Designing an antibody Fv against a DUF2188 domain-containing protein

How can an antibody cover a surface that mixes oily side chains with charges of both signs? This site, on a DUF2188 domain-containing protein from Thermomonosporaceae, combines helices with strands and loops, and any polar group buried there needs a partner to replace the water it loses.

Target sequence: MALEITKTTMTATLNDKVIATGTRTPTGWHVTTWPTPLDRNAAITALSLAERIITHGEDDPCVIEWRRELAHG

Starting antibody: VH: EVQLVQSGAEVKKPGSSVKVSCKASGGIFLIYAISWVRQAPGQGLEWMGGIIPITNLANYAQKFQGRVTITADESTSTAYMELSSLRSEDTAVYYCARPRQARPLFVSWGQGTLVTVSS VL: NFMLTQPHSVSESPGKTVTISCTRSSGRISSKTVYWYQQRPGSAPTTVIYRANKRPSGVPDRFSGSIDSSSNSASLTISGLKTEDEADYYCQSYDIYEYYLVFGGGTKLTVL

Predicted complex (target, then binder):
């Protein structure tokens, strides 16, 4: 996965295809694959989650744990 | 629970560099940011920077920009902090810390590594 | 960037209540970003309050936290003081967009 992060945008690309993006909002980062605003590190985790679901599936231990951690935060 | 074990104390000369390790166990290392915080004798806590191991993306406090390098090795579940151009005022205990979630709630702290910079 | 200002020291008798303030120099203080740490001599810090007013498991309910928007500050309150509460206390906040962290200067609590 390639990650491009600027002061205002985040872009996750897998095999030359954009799979998720992040943008700044007044309440944090909005990531296209996550329903609530996130701080920077949670947003990067959500982008990594999107890629990991594609490459490893929903049953992957990291996917399960990342989803749990993001939901609590 | 993630446990953080740091490398041992070091004595360094001014102008040299130090690299402190922080090995994580008991959790999925790739998920969580690792931060480095130092404390000079009799002084307060000072955040130096952190890293997200899965992405290898690091960020640094402005005071340390250009002198500090933070890295991670996922194969060994270990984060590293290297501070260059050491001065006597860099004498401190260096802590690694891990948030419980993707937020800086530092629920796991390493035991600390004393770095002494003296001539 | 911003600074967090704490009193250098506070003291109070066992059984009494103490409040430690933490004032943010610029930008609005947010309850979602405020954390409090206790550090005893020779030990690593431990978290006593997260997100301004929440306690991690194992922290006694005599530790509480609050936000005062009018003074742009957070407070840690310790009631029913015990001699074991004698420690240094640090507030910490961070920038949600760039994820940089700021610690307050620390407060030495003495329990007389």
């Amino acid at each position: 996965m390639a990650l491009e992060i600027t002061k205002t945008t985040m872009t996750a690309t897998l095999n030359d295809k954009v799979i998720a993006t992040g943008t700044r909002t007044p309440t944090g980062w909005h990531v296209t694959t996550w329903p609530t605003p996130l701080d920077r590190n949670a947003a990067i985790t959500a982008l990594s989650l999107a890629e990991r679901i594609i490459t490893h599936g929903e049953d992957d231990p990291c996917v399960i744990e990342w989803r749990r951690e993001l939901a609590h935060g | 629970e993630v446990q953080l074990v740091q490398s041992g104390a070091e004595v360094k000369k001014p102008g040299s560099s130090v690299k402190v390790s922080c090995k994580a166990s008991g959790g999925i290392f790739l998920i969580y940011a690792i931060s480095w915080v130092r404390q000079a004798p009799g002084q307060g806590l000072e955040w130096m920077g952190g890293i997200i191991p899965i992405t290898n993306l690091a960020n640094y406090a402005q005071k340390f920009q250009g002198r500090v390098t933070i890295t991670a090795d996922e194969s060994t579940s270990t984060a590293y902090m290297e501070l260059s151009s050491l001065r006597s005022e860099d004498t401190a205990v260096y802590y690694c810390a891990r948030p419980r979630q993707a937020r800086p709630l530092f629920v796991s702290w390493g035991q600390g590594t004393l770095v002494t910079v003296s001539s | 960037n911003f600074m967090l200002t704490q009193p250098h020291s506070v003291s109070e008798s066992p059984g009494k209540t103490v409040t430690i303030s933490c004032t943010r120099s610029s930008g609005r203080i947010s309850s979602k970003t405020v954390y409090w740490y206790q550090q005893r001599p020779g030990s690593a810090p431990t978290t006593v309050i997260y997100r301004a007013n929440k306690r991690p498991s194992g922290v006694p309910d005599r530790f509480s936290g609050s936000i005062d928007s009018s003074s742009n500050s957070a407070s840690l309150t310790i009631s029913g003081l015990k001699t074991e509460d004698e420690a240094d206390y640090y507030c910490q906040s961070y920038d949600i967009y760039e994820y940089y962290l700021v610690f307050g200067g620390g407060t030495k609590l003495t329990v007389l």

Every structure and verdict here comes from computational prediction, with no affinity measured. Each design mutates the reference, meaning the best antibody so far. Numbering is sequential along each chain.

1. After heavy-chain leucine 30 to isoleucine and light-chain tyrosine 97 to glutamate, how well does the antibody bind? Less well than before, the prediction says. In CDR-L3, glutamate forms a salt bridge with target Arg24 but loses tyrosine's hydrogen bonds to the target backbone at Thr25, Pro26 and Gly28. The CDR-H1 isoleucine gains contact with target Cys62. The lost bonds plausibly outweigh these gains, although neither mutation is isolated.

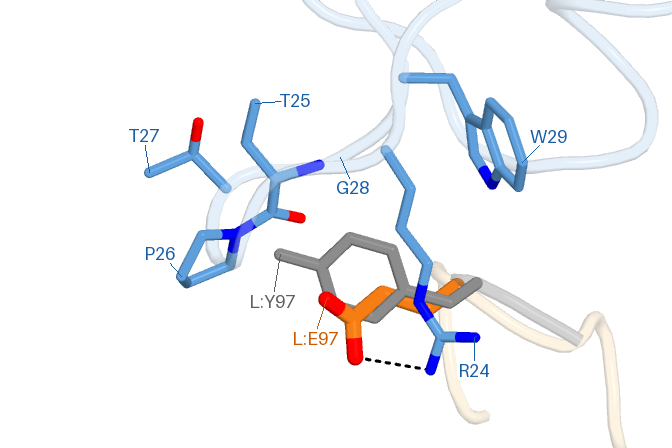
Light-chain tyrosine 97 (gray) to glutamate (orange), with target Arg24 through Trp29 in blue. Throughout, dashed lines are the polar contacts of just the one model drawn; the text follows the consensus of the predictions, so the two can differ.

2. How would you characterise binding after light-chain tyrosine 94 to asparagine and isoleucine 96 to histidine? It is predicted to be severely impaired. Both original CDR-L3 residues rest against target Asp39, the tyrosine hydrogen-bonding to it while the isoleucine pairs backbone to backbone with target Arg40. Their replacements only graze the surface, suggesting that the loop no longer seats properly.

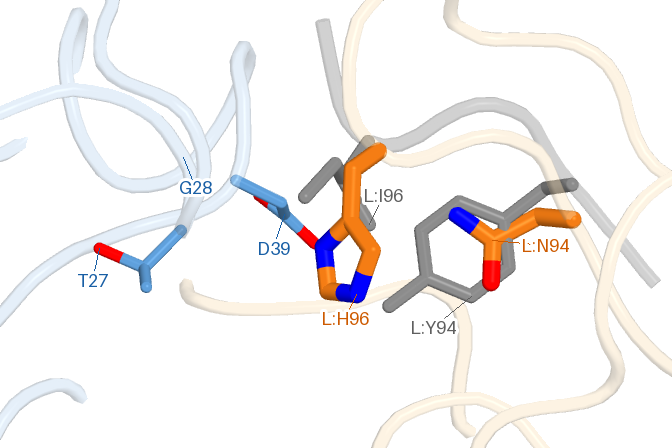
Light-chain tyrosine 94 to asparagine and isoleucine 96 to histidine, with target Thr27, Gly28 and Asp39.

3. Is binding preserved, improved or reduced following light-chain tyrosine 94 to proline? Predicted binding is greatly reduced. Proline gives up tyrosine's hydrogen bond and packing with target Asp39, and light-chain Tyr99 loses that residue too. Proline cannot donate a hydrogen bond, and its constrained backbone may also distort CDR-L3.

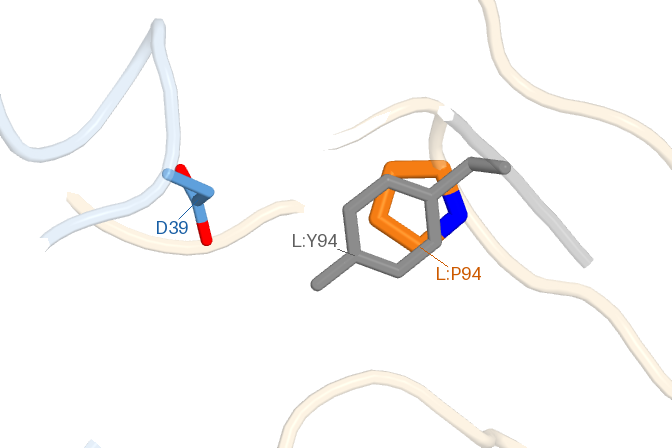
Light-chain tyrosine 94 to proline, with target Asp39.

4. How well does the antibody bind after heavy-chain alanine 102 to phenylalanine? It is expected to bind less well. This CDR-H3 alanine only brushes target Asp39 and Ala42, whereas the ring lies against target Thr45 and Glu69. Added contact does not explain the decline, though covering a carboxylate with a nonpolar ring may be costly.

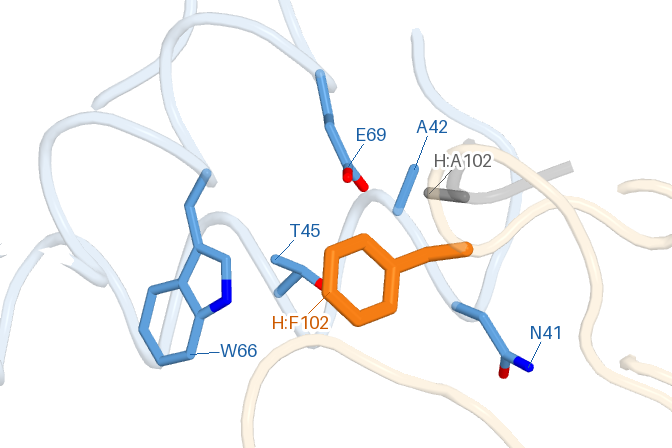
Heavy-chain alanine 102 to phenylalanine, with target Ala42, Thr45 and Glu69.

5. What is the outcome of heavy-chain leucine 57 to isoleucine with light-chain glutamate 98 to aspartate? Computed binding is essentially unchanged. The CDR-H2 isoleucine keeps contact with target Ile44 but loses target Leu3. In CDR-L3, the shorter acid still pairs with target Arg24, and heavy-chain Arg103 gains a salt bridge to target Asp39. Similar chemistry seems to suffice, and the starting antibody remains the reference.

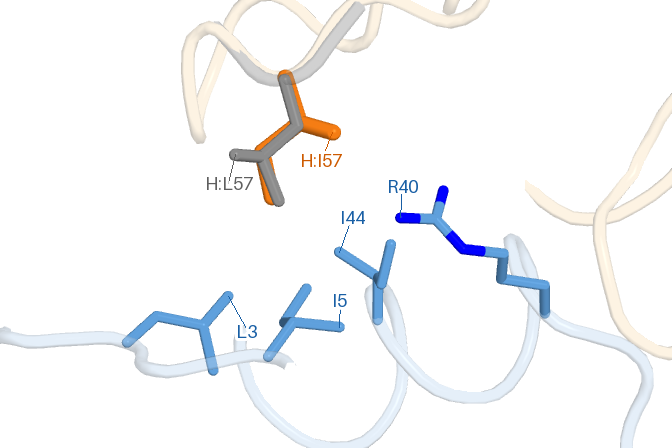
Heavy-chain leucine 57 to isoleucine, with target Leu3, Ile5, Arg40 and Ile44.

6. Does light-chain tyrosine 99 to leucine preserve, improve or reduce binding? It reduces modelled binding. The CDR-L3 tyrosine spans target Asp39, Arg40 and Asn41, while leucine reaches only the last two. A branched hydrocarbon may fit this polar stretch poorly.

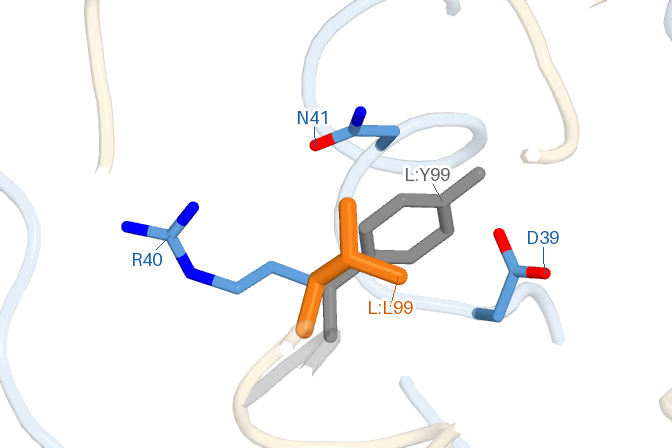
Light-chain tyrosine 99 to leucine, with target Asp39, Arg40 and Asn41.

7. After heavy-chain leucine 57 to isoleucine alone, how well does the antibody bind? About as well as before, by prediction, so the reference stays. Both isomers lean on target Leu3 and Ile44, a hydrophobic patch that apparently accepts either branching pattern.

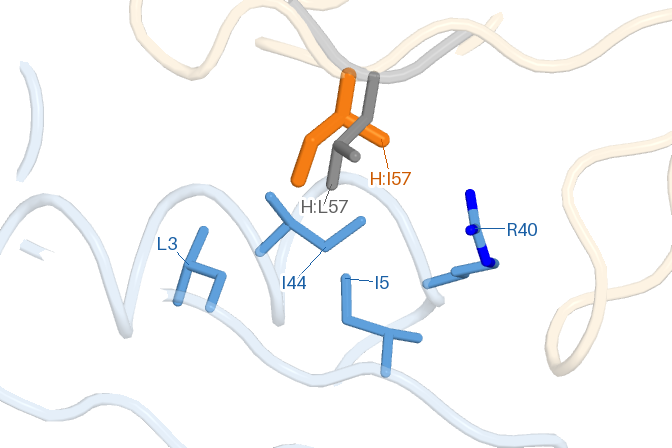
Heavy-chain leucine 57 to isoleucine, with target Leu3 and Ile44.

8. How would you characterise the effect of heavy-chain alanine 102 to arginine? Predicted binding improves, and this design becomes the reference. Where alanine hardly reaches the target, arginine contacts its Leu38, Ala42, Leu70 and Gly73 and hydrogen-bonds to its Leu70 backbone. A long, positive side chain plausibly suits the exposed carbonyls at this helix end. Heavy-chain Gln101 also gains hydrogen bonds to target Ala42 and Thr45, although light-chain Tyr94 loses its bond to target Asp39.

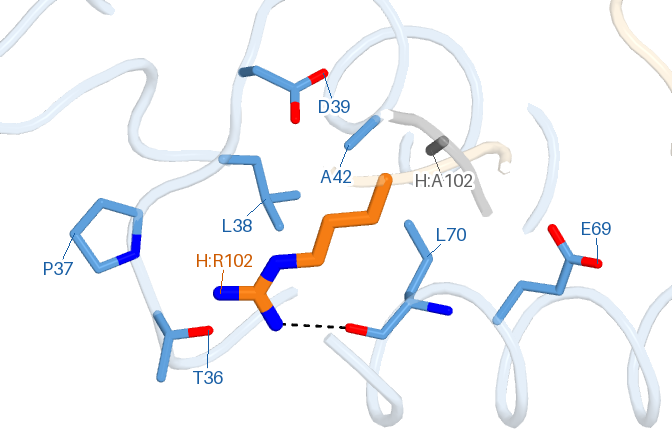
Heavy-chain alanine 102 to arginine, with target Leu38, Ala42 and Leu70.

9. Is binding preserved, improved or reduced following heavy-chain arginine 98 to tyrosine? It is predicted to be reduced. The arginine, at the base of CDR-H3, forms a salt bridge with target Glu69, while tyrosine finds no lasting contact. Heavy-chain Arg100 takes over the pairing, apparently without making up the loss.

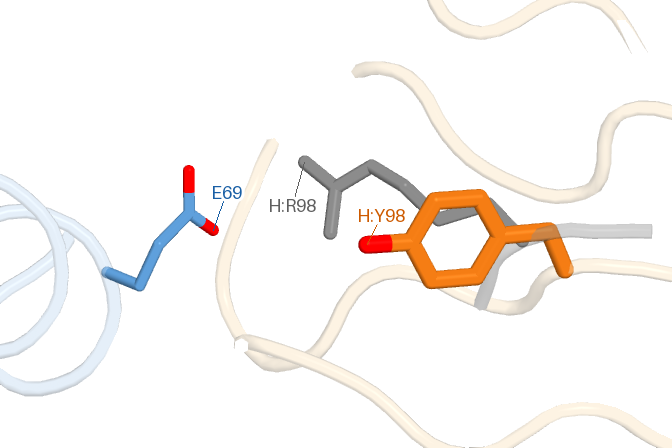
Heavy-chain arginine 98 to tyrosine, with target Glu69.

10. After light-chain isoleucine 96 to threonine and tyrosine 97 to asparagine, how well does the antibody bind? Less well, according to the computation. Threonine retains isoleucine's contacts, but asparagine loses tyrosine's hydrogen bonds to the backbone of target Pro26 and Gly28. Its shorter reach is a likely cause, though the mutations come together and some CDR-H3 contacts also disappear.

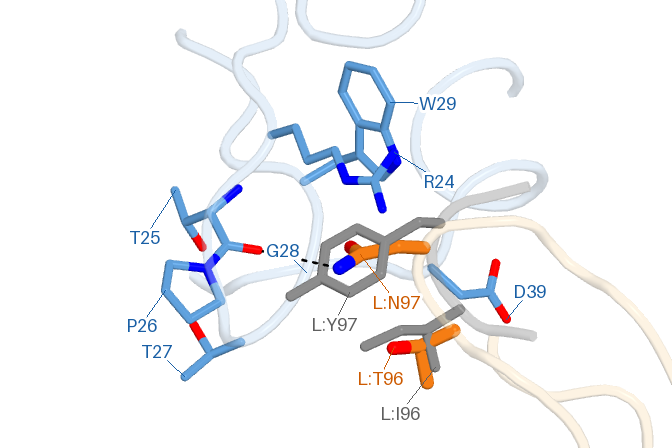
Light-chain isoleucine 96 to threonine and tyrosine 97 to asparagine, with target Arg24 through Trp29 and Asp39.

11. What outcome follows light-chain tyrosine 99 to threonine? Modelled binding is impaired. Threonine keeps contact with target Arg40 but loses target Asn41, and heavy-chain Gln101 loses two hydrogen bonds. Like leucine, this branched residue may sit awkwardly where the flat ring fits.

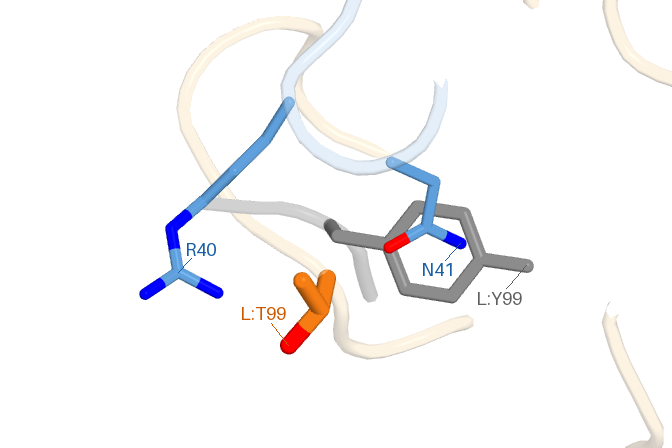
Light-chain tyrosine 99 to threonine, with target Arg40 and Asn41.

12. Does heavy-chain arginine 102 to isoleucine preserve, improve or reduce binding? It reduces predicted binding. Isoleucine still meets target Ala42, Leu70 and Gly73, but cannot supply arginine's hydrogen bond. It also presses on target Glu69, whose salt bridge with heavy-chain Arg98 disappears. As with phenylalanine, nonpolar bulk seems ill suited here.

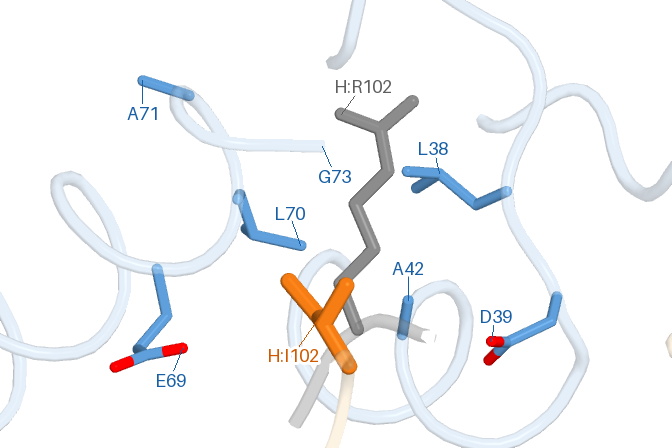
Heavy-chain arginine 102 to isoleucine, with target Ala42, Glu69, Leu70 and Gly73.

13. How well does the antibody bind after light-chain arginine 51 to tyrosine? It is expected to bind better, and this design becomes the reference. The CDR-L2 arginine only skims Gly73, the last residue of the target sequence. Tyrosine hydrogen-bonds to that residue's backbone, perhaps because its rigid ring holds the hydroxyl in a suitable place.

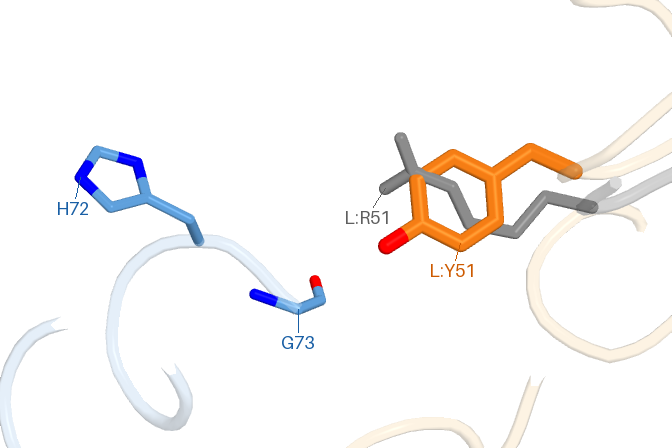
Light-chain arginine 51 to tyrosine, with target His72 and Gly73.

14. How would you characterise binding after heavy-chain asparagine 59 to alanine? It is computed to be impaired. The CDR-H2 amide hydrogen-bonds to target Arg40, whereas alanine makes no stable contact. That loss probably contributes, along with a lost bond between light-chain Tyr97 and target Gly28.

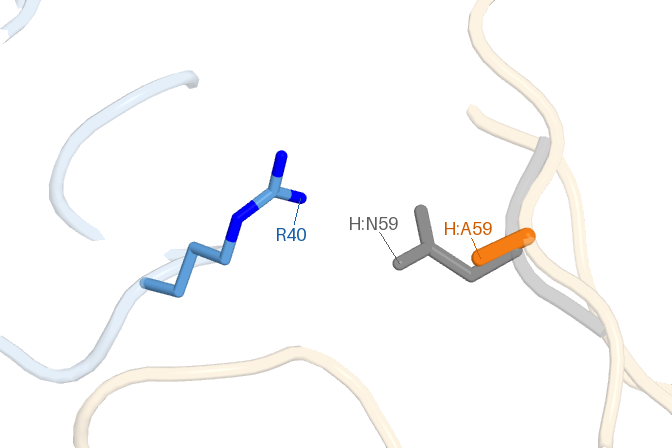
Heavy-chain asparagine 59 to alanine, with target Arg40.

15. Is binding preserved, improved or reduced following light-chain tyrosine 99 to glycine? Predicted binding is roughly preserved, and the reference keeps its tyrosine. Glycine gives up the ring's packing against target Arg40 and Asn41, and several heavy-chain hydrogen bonds vanish, so the contacts do not explain this tolerance. It suggests that the results for leucine and threonine reflect more than a missing ring, although each design starts from a different reference.

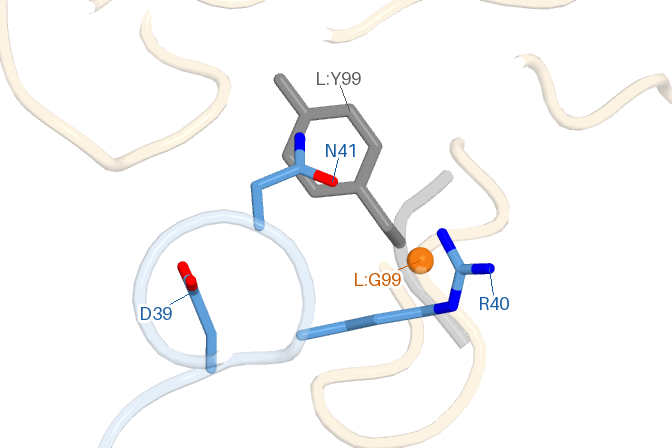
Light-chain tyrosine 99 to glycine, with target Asp39, Arg40 and Asn41.

16. After heavy-chain threonine 55 to alanine and arginine 102 to lysine, how well does the antibody bind? Better than before, by prediction, and both mutations enter the reference. In CDR-H2, alanine, like threonine, only grazes target Leu3, Ile44 and Ser48. Lysine keeps the positive charge and contact with target Leu70 and Gly73, but drops arginine's other contacts, including the hydrogen bond. Heavy-chain Ile28 now meets target Cys62 and Glu65, and heavy-chain Ile31 meets target Thr45. Closer seating of CDR-H1 may outweigh losses elsewhere, but neither mutation can be credited alone.

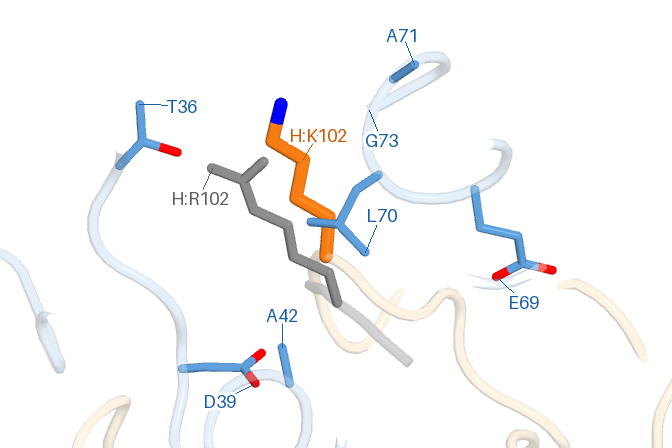
Heavy-chain arginine 102 to lysine, with target Ala42, Leu70 and Gly73.

17. What is the outcome of heavy-chain arginine 100 to leucine? Modelled binding is about unchanged, and the reference stays. This CDR-H3 arginine scarcely meets target Glu69, while leucine settles against it. Heavy-chain Arg103 meanwhile loses its packing against target Gly73, so gain and loss may cancel.

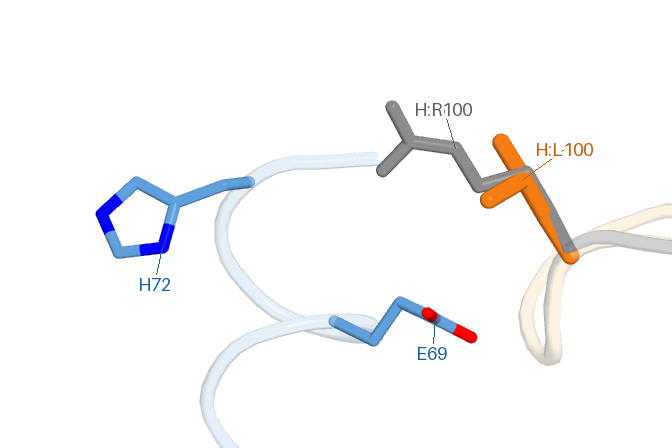
Heavy-chain arginine 100 to leucine, with target Glu69 and His72.

Design 16 is the best overall, with predicted binding far better than the starting antibody's. It carries heavy-chain Ala55 and Lys102 and light-chain Tyr51, and its interface is modelled with confidence.

Final antibody: VH: EVQLVQSGAEVKKPGSSVKVSCKASGGIFLIYAISWVRQAPGQGLEWMGGIIPIANLANYAQKFQGRVTITADESTSTAYMELSSLRSEDTAVYYCARPRQKRPLFVSWGQGTLVTVSS VL: NFMLTQPHSVSESPGKTVTISCTRSSGRISSKTVYWYQQRPGSAPTTVIYYANKRPSGVPDRFSGSIDSSSNSASLTISGLKTEDEADYYCQSYDIYEYYLVFGGGTKLTVL

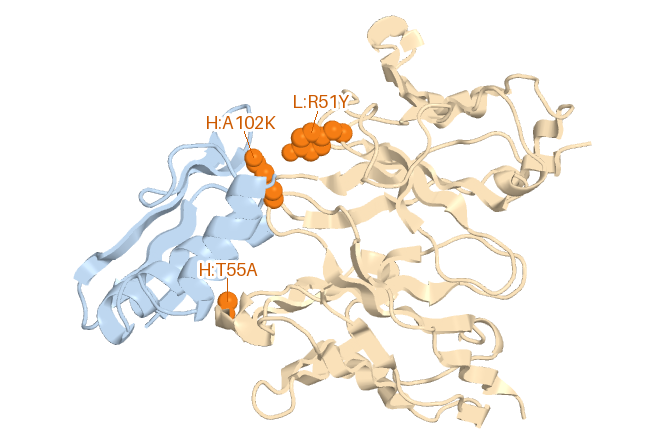
The final complex, with the target pale blue, the antibody pale orange and side chains that differ from the start as orange spheres.

What does this target want from a binder? In the light chain, the predictions favor Tyr97 reaching the target backbone around Thr25 to Gly28, with Tyr94 and Ile96 seated against target Asp39. Either acid at light-chain position 98 pairs with target Arg24. Light-chain Tyr51 is favored over arginine, and heavy-chain Asn59 over alanine, although their hydrogen bonds are not among the final contacts.

In the heavy chain, hydrophobic residues at 28, 30, 31, 52, 54 and 57 cover the target's helices, and Gln101 engages target Trp66 and Glu69. The predictions favor heavy-chain Arg98 opposite target Glu69, and a long, positive side chain at heavy-chain position 102 beside target Leu70 and Gly73. They disfavor nonpolar bulk at that position, leucine or threonine at light-chain position 99 and, most strongly, mutations that pull CDR-L3 residues 94 and 96 away from target Asp39.